The target is a fibroblast growth factor from Archosauria, possibly one domain of the full protein. Its binding site here is a patch of strands carrying aromatic and aliphatic side chains, bordered by mostly basic residues.

Target sequence: MAAAAAGNITTLPALPDDGGSGAFPPGHFKDPKRLYCKNGGFFLRINPDGRVDGVREKSDPHIKLQLQAEERGVVSIKGVNANRFLAMKEDGRLLALKCATEECFFFERLESNNYNTYRSRKYSDWYVALKRTGQYKPGPKTGPGQKAILFLPMSAKS

Starting design, an 89-residue minibinder that meets the site with two helices: EEKEEEFEDEKFSFEKDDFKELRKQIRKIVREVFKEFREIFKALFKEYKSGSMSGEEFIKELRKLIQRMFEVMEELIEQIFERLFEELQ

Predicted structure:
Amino acid sequence: MAAAAAGNITTLPALPDDGGSGAFPPGHFKDPKRLYCKNGGFFLRINPDGRVDGVREKSDPHIKLQLQAEERGVVSIKGVNANRFLAMKEDGRLLALKCATEECFFFERLESNNYNTYRSRKYSDWYVALKRTGQYKPGPKTGPGQKAILFLPMSAKS
Amino acid sequence: EEKEEEFEDEKFSFEKDDFKELRKQIRKIVREVFKEFREIFKALFKEYKSGSMSGEEFIKELRKLIQRMFEVMEELIEQIFERLFEELQ
């Protein structure tokens, strides 16, 4: 069979935003997203006090997230209601800060199973992850191939 | 890249090998999503069996779980269609 056609579908890069480069037009923010974790079915939650965990409740106000492109393949993840940026700390804690720092940037990669991973840019061996309990998984315990690091961005408009 | 994109429905080309790969991708997604939600269902059923959840609460949560399963499946499949349409341009 024509394996080349098969590879094209599964290996396509992520779609560009609006196809633009450089400065974005006014009001060019990606629609808010919920990040659904494959491990246990939790949405990533950024709480107002900066704690990060997961919940299954779709109506929770703190699972609405804004992913913002910092550069090609690098995003920040901001809790819309908490107004805090997801951060990976040097000891592997996952928490959210009021201001974006160098610890708030993540490589966004589309994996072969159509889920995304979010790998810390500053601590590049560690991933954003949730345990099956809904607690975050500390960075040192994360790694490629785990379900815990797989997130599906889902629309949060409704 | 072609101006024929403006005739999307009538000019859309879908090769036989693209269809086979699409079916394979969809089957994989369906299998994996069902497997994932079966595990969540087991946890929900365990709470019901233990008595910490009433039968009425269990059915309500089960309906939410099934709706979530379809939402996840739809999103994953839509991503495949988006890439397919981009490839065919």
């Amino acid at each position: 069979m024509a394996a080349a056609a098969a590879g094209n579908i599964t290996t396509l890069p992520a779609l560009p935003d609006d196809g633009g480069s450089g400065a974005f037009p006014p009001g060019h923010f990606k629609d808010p997203k919920r990040l659904y974790c494959k491990n246990g079915g939790f949405f990533l939650r950024i709480n107002p006090d900066g704690r990060v965990d997961g919940v299954r409740e779709k109506s929770d106000p703190h699972i609405k997230l804004q992913l913002q492109a910092e550069e090609r393949g690098v995003v920040s993840i901001k809790g819309v209601n908490a107004n805090r940026f997801l951060a990976m700390k040097e000891d592997g804690r996952l928490l959210a800060l009021k201001c974006a720092t160098e610890e708030c940037f993540f490589f966004e990669r589309l994996e072969s199973n159509n889920y995304n991973t979010y790998r810390s840019r500053k601590y590049s061996d560690w991933y954003v992850a949730l345990k099956r309990t809904g607690q975050y998984k500390p960075g040192p315990k994360t790694g490629p191939g785990q379900k815990a690091i797989l997130f599906l961005p889902m629309s949060a408009k409704s | 890249e072609e101006k024929e994109e403006e005739f999307e429905d009538e000019k859309f080309s879908f090769e036989k090998d693209d269809f086979k790969e699409l079916r394979k991708q969809i089957r994989k997604i369906v299998r994996e999503v069902f497997k994932e939600f079966r595990e969540i269902f087991k946890a929900l059923f365990k709470e019901y069996k233990s008595g910490s959840m009433s039968g009425e609460e269990f059915i309500k949560e089960l309906r939410k779980l099934i709706q979530r399963m379809f939402e996840v499946m739809e999103e994953l499949i839509e991503q495949i269609f988006e890439r397919l349409f981009e490839e065919l341009q």

Every structure and every effect on binding here is computed, not measured. Each step mutates the incumbent, the best design so far, and is compared with it.

## Step 1: E71->F and V72->A

On helix 2, binder E71 forms a salt bridge with target K58, and V72 rests against target Y36 and M154. After E71->F and V72->A, does predicted binding go down?

Yes, steeply, and the binder cannot be placed reliably. Losing a charge pair or shrinking a nonpolar contact could each be responsible.

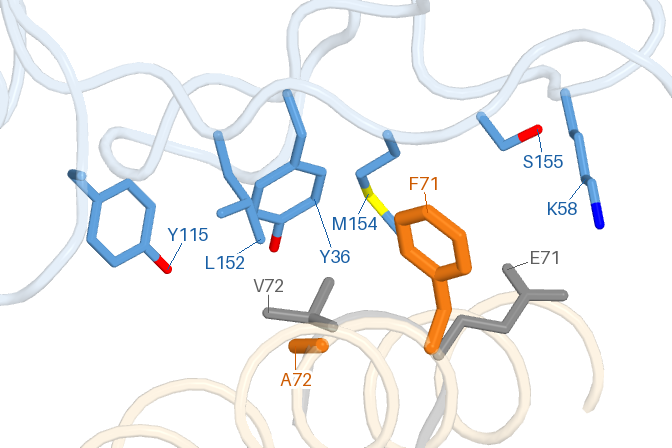
V72->A and E71->F overlaid on the earlier pose near target Y36, K58 and M154, with old side chains gray, new ones orange and target residues blue. Here and below, any dashes link polar atoms that lie close in one sampled model; the description keeps to bonds found in a majority of the models.

## Step 2: E21->Y, E36->V, E75->W and Q79->M

Binder E36 hydrogen-bonds to target Y36 and touches K38, while binder E75 lies against target L152. The binder's Q79 only grazes the site, and E21 has no lasting contact. How do these four mutations change predicted affinity?

It falls sharply, leaving no trustworthy pose. Removing three acids may suit this basic site poorly, but no single mutation can be blamed.

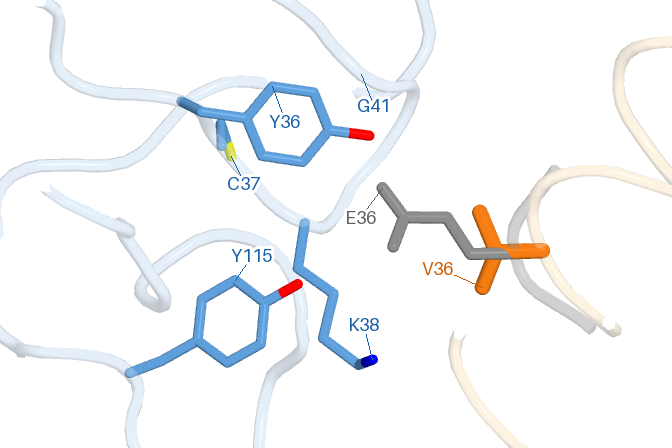
E36->V overlaid on the earlier pose near target Y36 and K38.

## Step 3: Q25->S and E71->V

Binder Q25 makes no steady contact, whereas E71 pairs with target K58. Is this variant a predicted gain, a loss or neutral?

A large loss, with the binder's placement uncertain. Valine cannot form a salt bridge, making E71->V the likelier cause.

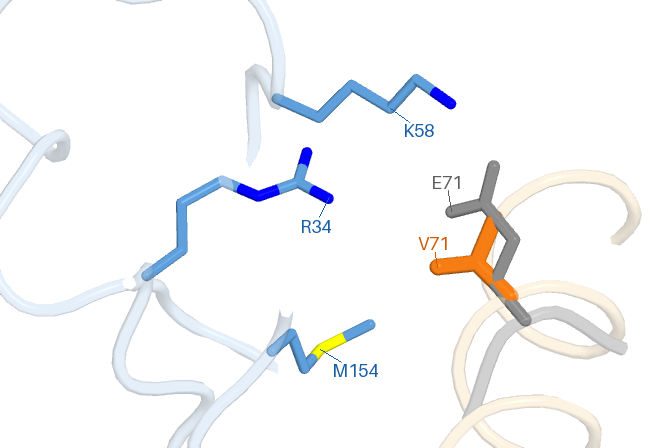
E71->V beside target R34, K58 and M154.

## Step 4: K20->Q

Binder K20, on helix 1, has no regular partner on the target. What is the predicted effect of K20->Q on binding?

Neutral. The pose shifts, but glutamine finds no partner either, which probably explains the indifference. The incumbent stays.

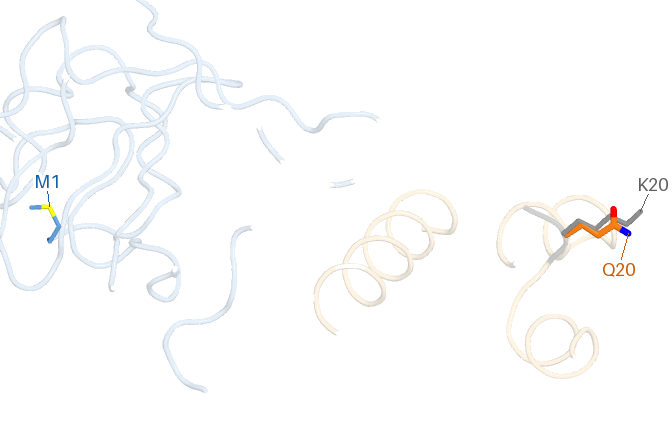
K20->Q shown with target M1.

## Step 5: R83->Q

Late in helix 2, binder R83 leans on target L110 and hydrogen-bonds to N114. Is it true that R83->Q would impair recognition?

No, predicted recognition stays about level, and the mutation is not kept. Glutamine only brushes those residues, suggesting that the arginine's contacts are dispensable.

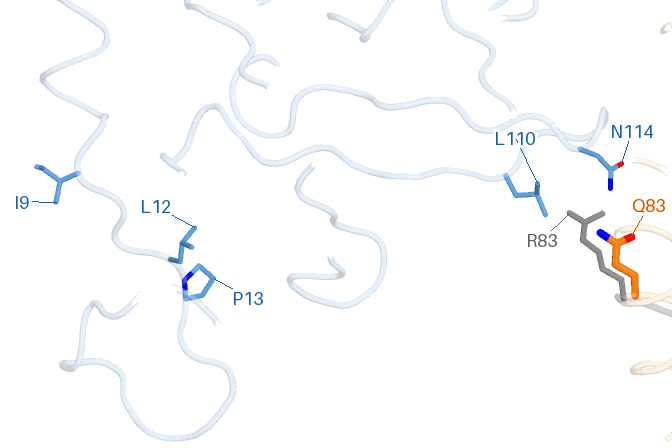
R83->Q beside target L110 and N114.

## Step 6: L76->Y

Binder L76 nestles against target N114, Y115 and L152. Is predicted binding up, down or flat after L76->Y?

Far down, and no dependable pose emerges. Tyrosine's larger, rigid ring and polar tip probably do not fit where leucine does.

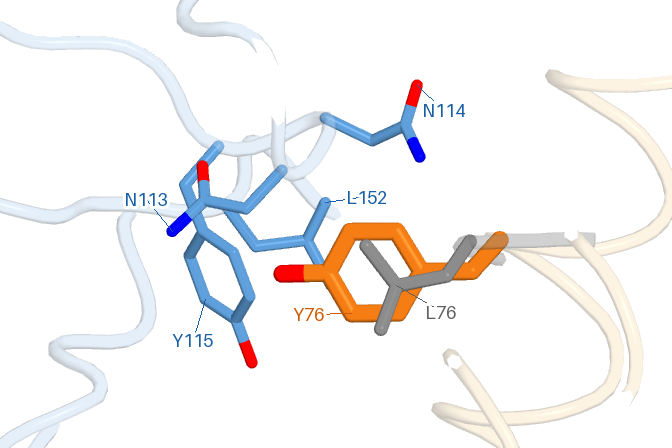
L76->Y overlaid on the earlier pose among target N114, Y115 and L152.

## Step 7: I40->R and R83->Q

Binder I40, on helix 1, touches the target's loop residue G40, and binder R83 contacts target L110 and N114. With both mutated, does predicted binding drop?

No, it rises, and this variant becomes the incumbent. Binder R40 hydrogen-bonds to target Y36, despite the like charge of target R56 nearby. Binder Q83 makes only faint contact, and E36 stops packing against target K38, though their charges pair. Since R83->Q alone is neutral, the gain likely comes from R40's long polar reach.

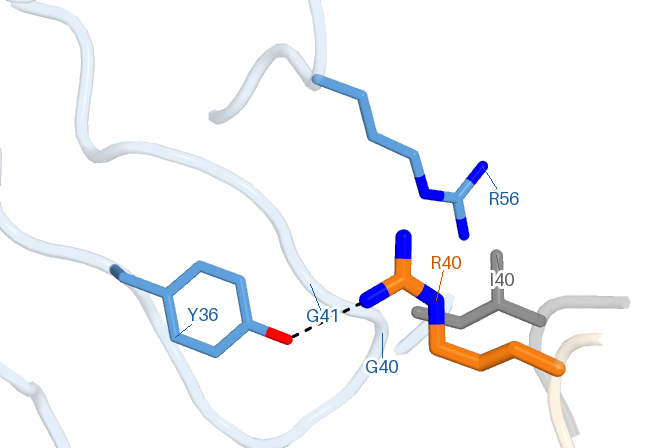
I40->R beside target Y36, G40, G41 and R56.

## Step 8: E36->D, R40->H, R68->T and V72->F

All four binder residues touch target Y36. E36 also pairs with target K38, and R68 reaches target F43 and the backbone of R56. What happens to predicted affinity?

It plunges, and the complex has no reliable arrangement. Reshaping so much around one tyrosine may be too disruptive, though the effects cannot be separated.

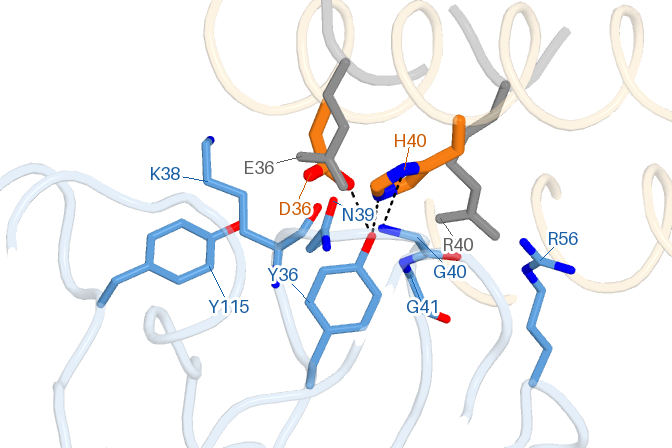
R40->H and E36->D near target Y36, K38 and R56.

## Step 9: E36->Y, E71->W, E75->F and Q79->T

Binder E36 and E71 pair with target K38 and K58, respectively. Binder E75 lies on target L152 and M154, while Q79 skims the surface. Should we expect a gain, a loss or no change?

A heavy predicted loss, without a credible pose. Replacing three acids with aromatics plausibly sacrifices both salt bridges and crowds the interface.

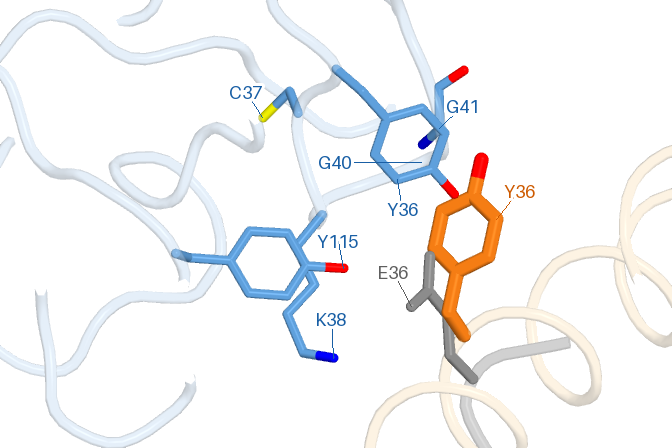
Binder E36->Y overlaid on the earlier pose near the target's Y36 and K38.

## Step 10: E75->H and L76->D

Both binder residues touch target L152, with E75 also meeting target M154 and L76 meeting target N114 and Y115. What verdict describes the predicted effect on binding?

Negative, and strongly so. The pose is unresolved. Burying a charge in leucine's place would be costly, although the histidine may contribute.

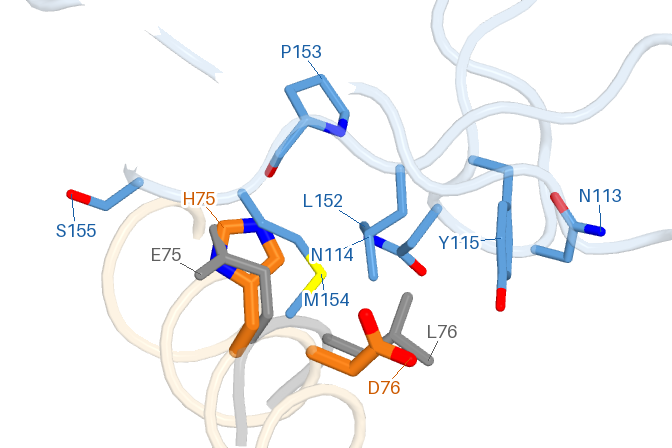
L76->D and E75->H overlaid on the earlier pose near target Y115, L152 and M154.

## Step 11: E36->K, E71->D, E75->D and Q83->E

Binder E36 and E71 hold the salt bridges to target K38 and K58, E75 covers target L152 and M154, and Q83 hardly reaches the site. Suppose these mutations are said to impair recognition: true?

True, predicted recognition suffers badly, and no clear pose remains. Lysine could repel target K38, and the shorter acids may miss their partners.

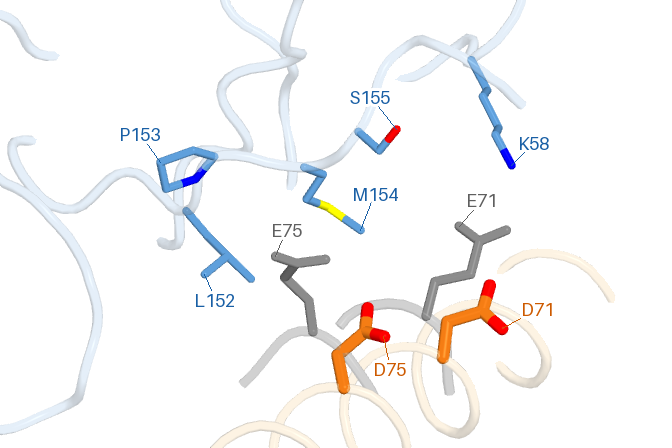
E75->D and E71->D overlaid on the earlier pose near target K58, L152 and M154.

## Step 12: I29->M and E36->D

On helix 1, binder I29 grazes target N114, and E36 engages target Y36 and K38. Does modelled binding go up, go down or stay flat?

Down, by a wide margin. The binder cannot be positioned with confidence, and the contacts do not explain why two modest changes cost so much.

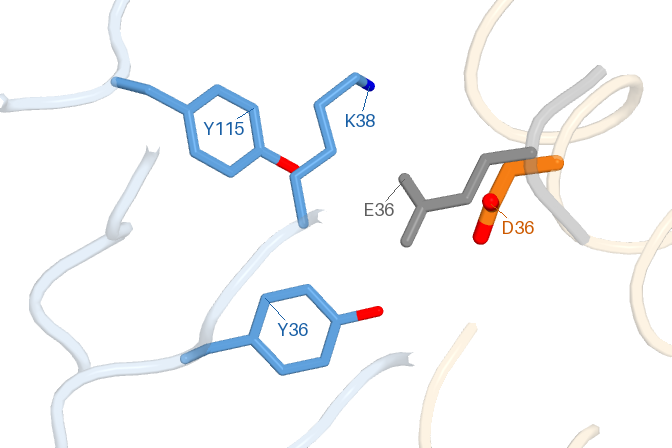
E36->D overlaid on the earlier pose near target Y36, K38 and Y115.

## Step 13: E71->N and L76->F

Binder E71 pairs with target K58, and L76 sits among target N114, Y115 and L152. Does predicted binding weaken after these mutations?

Yes, greatly, with no convincing pose. Asparagine lacks the charge, and phenylalanine may be too bulky, as tyrosine appears to be.

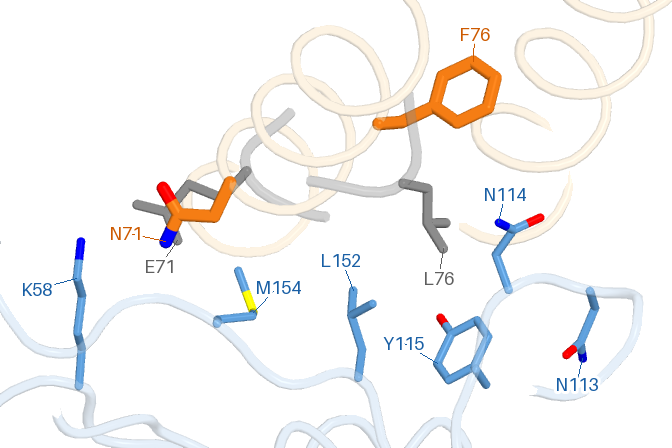
L76->F and E71->N overlaid on the earlier pose near target K58, Y115 and L152.

## Step 14: E75->Q and Q83->L

Binder E75 rests on target L152 and M154, while Q83 lightly touches target L110 and N114. How does predicted affinity respond?

It falls a long way, and the placement becomes unreliable. The charge of E75 may matter beyond its packing, but an effect of Q83->L cannot be excluded.

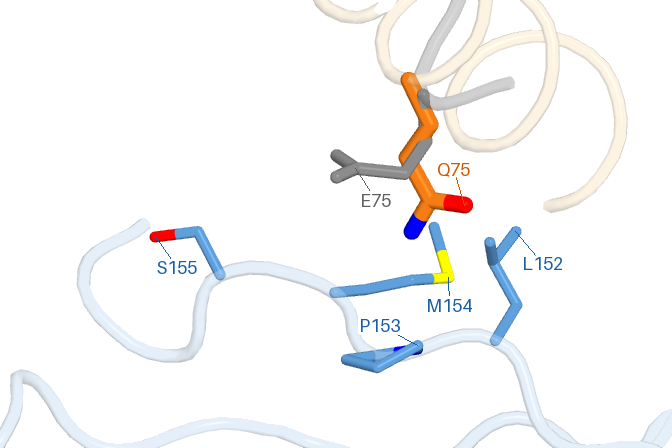
E75->Q overlaid on the earlier pose near target L152 and M154.

## Step 15: E36->D

Binder E36 hydrogen-bonds to target Y36 and forms a salt bridge with K38. Is E36->D alone a gain, a loss or neutral?

A predicted gain, giving a new incumbent. Aspartate gives up the hydrogen bond but pairs with both target K38 and K147, so the shorter acid seems better placed. The losses in steps 8 and 12 therefore point to its companion mutations, alone or combined with it.

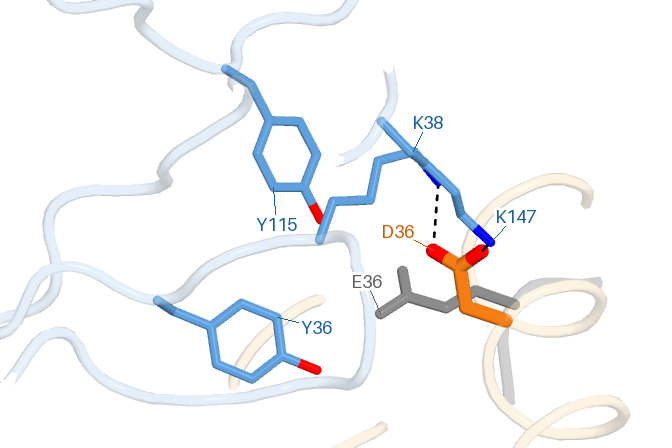
E36->D beside target Y36, K38 and K147.

## Step 16: E39->P, R68->L, Q79->N and E82->T

Binder E39 pairs with target K147, and R68 contacts target Y36, F43 and R56. The binder's Q79 only skirts the area around target N114, and its E82 has no stable contact. What is the computed effect on binding?

Positive, and all four mutations are carried forward. In a shifted pose, binder N79 packs against target N114 and hydrogen-bonds to its backbone. The binder's L68 makes only glancing contact, while P39 and T82 have no steady partners.

Binder F37 now meets target Y36, and binder R40 trades its Y36 hydrogen bond for one to the backbone of target G41, lying along R56. This reseating may outweigh the lost contacts and proline's usual cost in a helix, but no one mutation earns the credit.

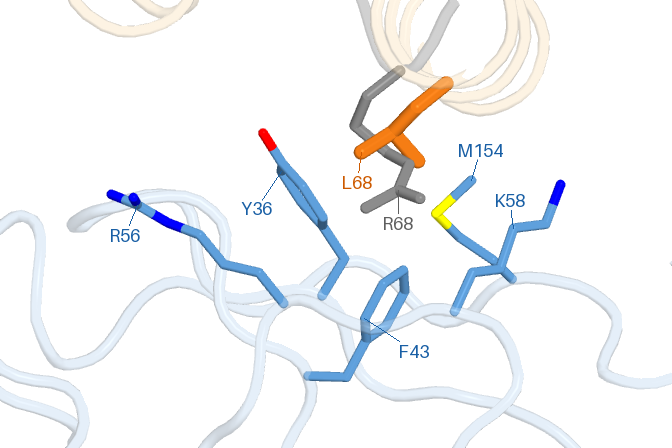
R68->L beside target Y36, F43, R56 and M154.

## Step 17: D36->R

Binder D36 bridges target K38 and K147. Would it be true to say that D36->R impairs recognition?

True, predicted recognition is severely impaired. Arginine touches target K147 but brings positive charge close to both lysines, making repulsion the likely cause. The pose moves, and binder F37 and R40 lose their packing on target Y36 and hydrogen bond to G41, respectively.

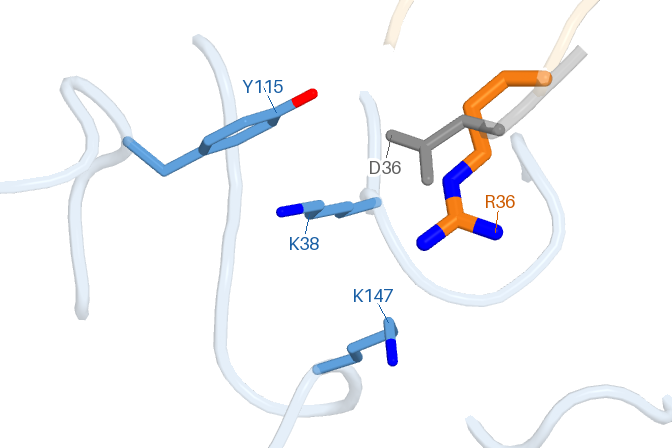
D36->R beside target K38, Y115 and K147.

## Step 18: E32->Y, F37->V, K64->N and I80->Q

Binder E32 pairs with target K38, and F37 lies against target Y36. Binder K64 and I80 just brush target E57 and N114, respectively. Up, down or flat for predicted binding?

Roughly flat, so the incumbent stands. The pose shifts, the salt bridge disappears, and binder V37 and N64 scarcely reach the target. Meanwhile binder Q80 hydrogen-bonds to target N114, L68 settles on target Y36, and E71 pairs with target R34. Gains and losses may cancel.

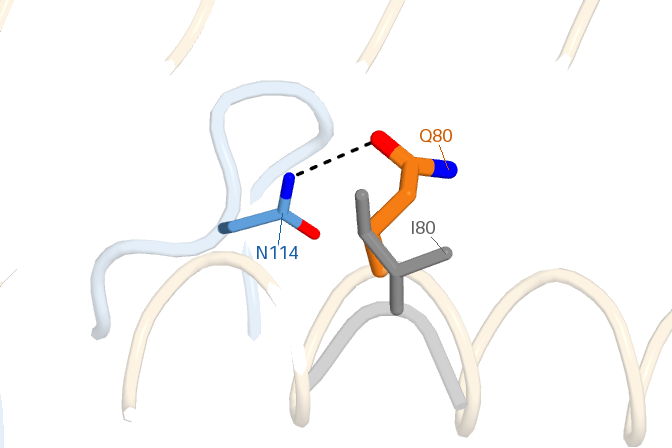
I80->Q beside target N114.

## What this target wants

The best design comes from step 16 and is predicted to bind far better than the start. It carries E36->D, E39->P, I40->R, R68->L, Q79->N, E82->T and R83->Q.

Its sequence: EEKEEEFEDEKFSFEKDDFKELRKQIRKIVREVFKDFRPRFKALFKEYKSGSMSGEEFIKELRKLIQLMFEVMEELIENIFTQLFEELQ

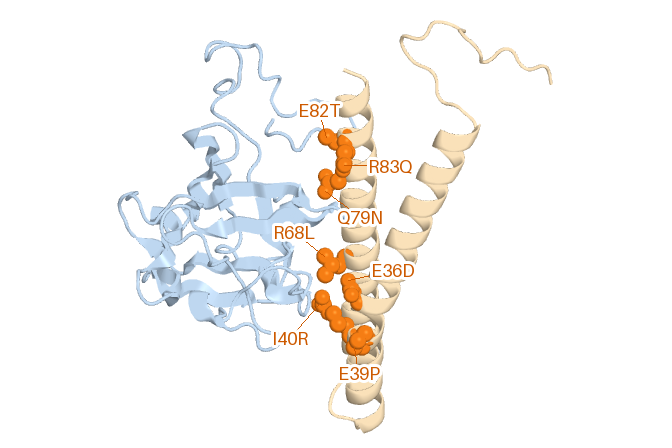
The whole final complex, with the target pale blue, the binder pale orange and side chains that differ from the start as orange spheres.

On binder helix 1, the predictions favor a short acid at 36 for target K38 and K147, and arginine at 40 to hydrogen-bond near target Y36 and G41. On helix 2, they favor leucine at 76 against target N114, Y115 and L152.

Evidence from combined mutations is less certain. It supports glutamate at binder position 71 for target K58, valine at 72 and glutamate at 75 over target L152 and M154, and asparagine at 79 for the backbone of target N114. Binder E32 and F37 add contacts that seem replaceable, and positions 20 and 83 tolerate glutamine.

The predictions argue against positive charge at binder position 36, an aromatic ring or probably a charge at 76, and stripping the glutamates from 71 and 75. Overall, they favor compact nonpolar packing on the target's strands, flanked by acids that reach its lysines.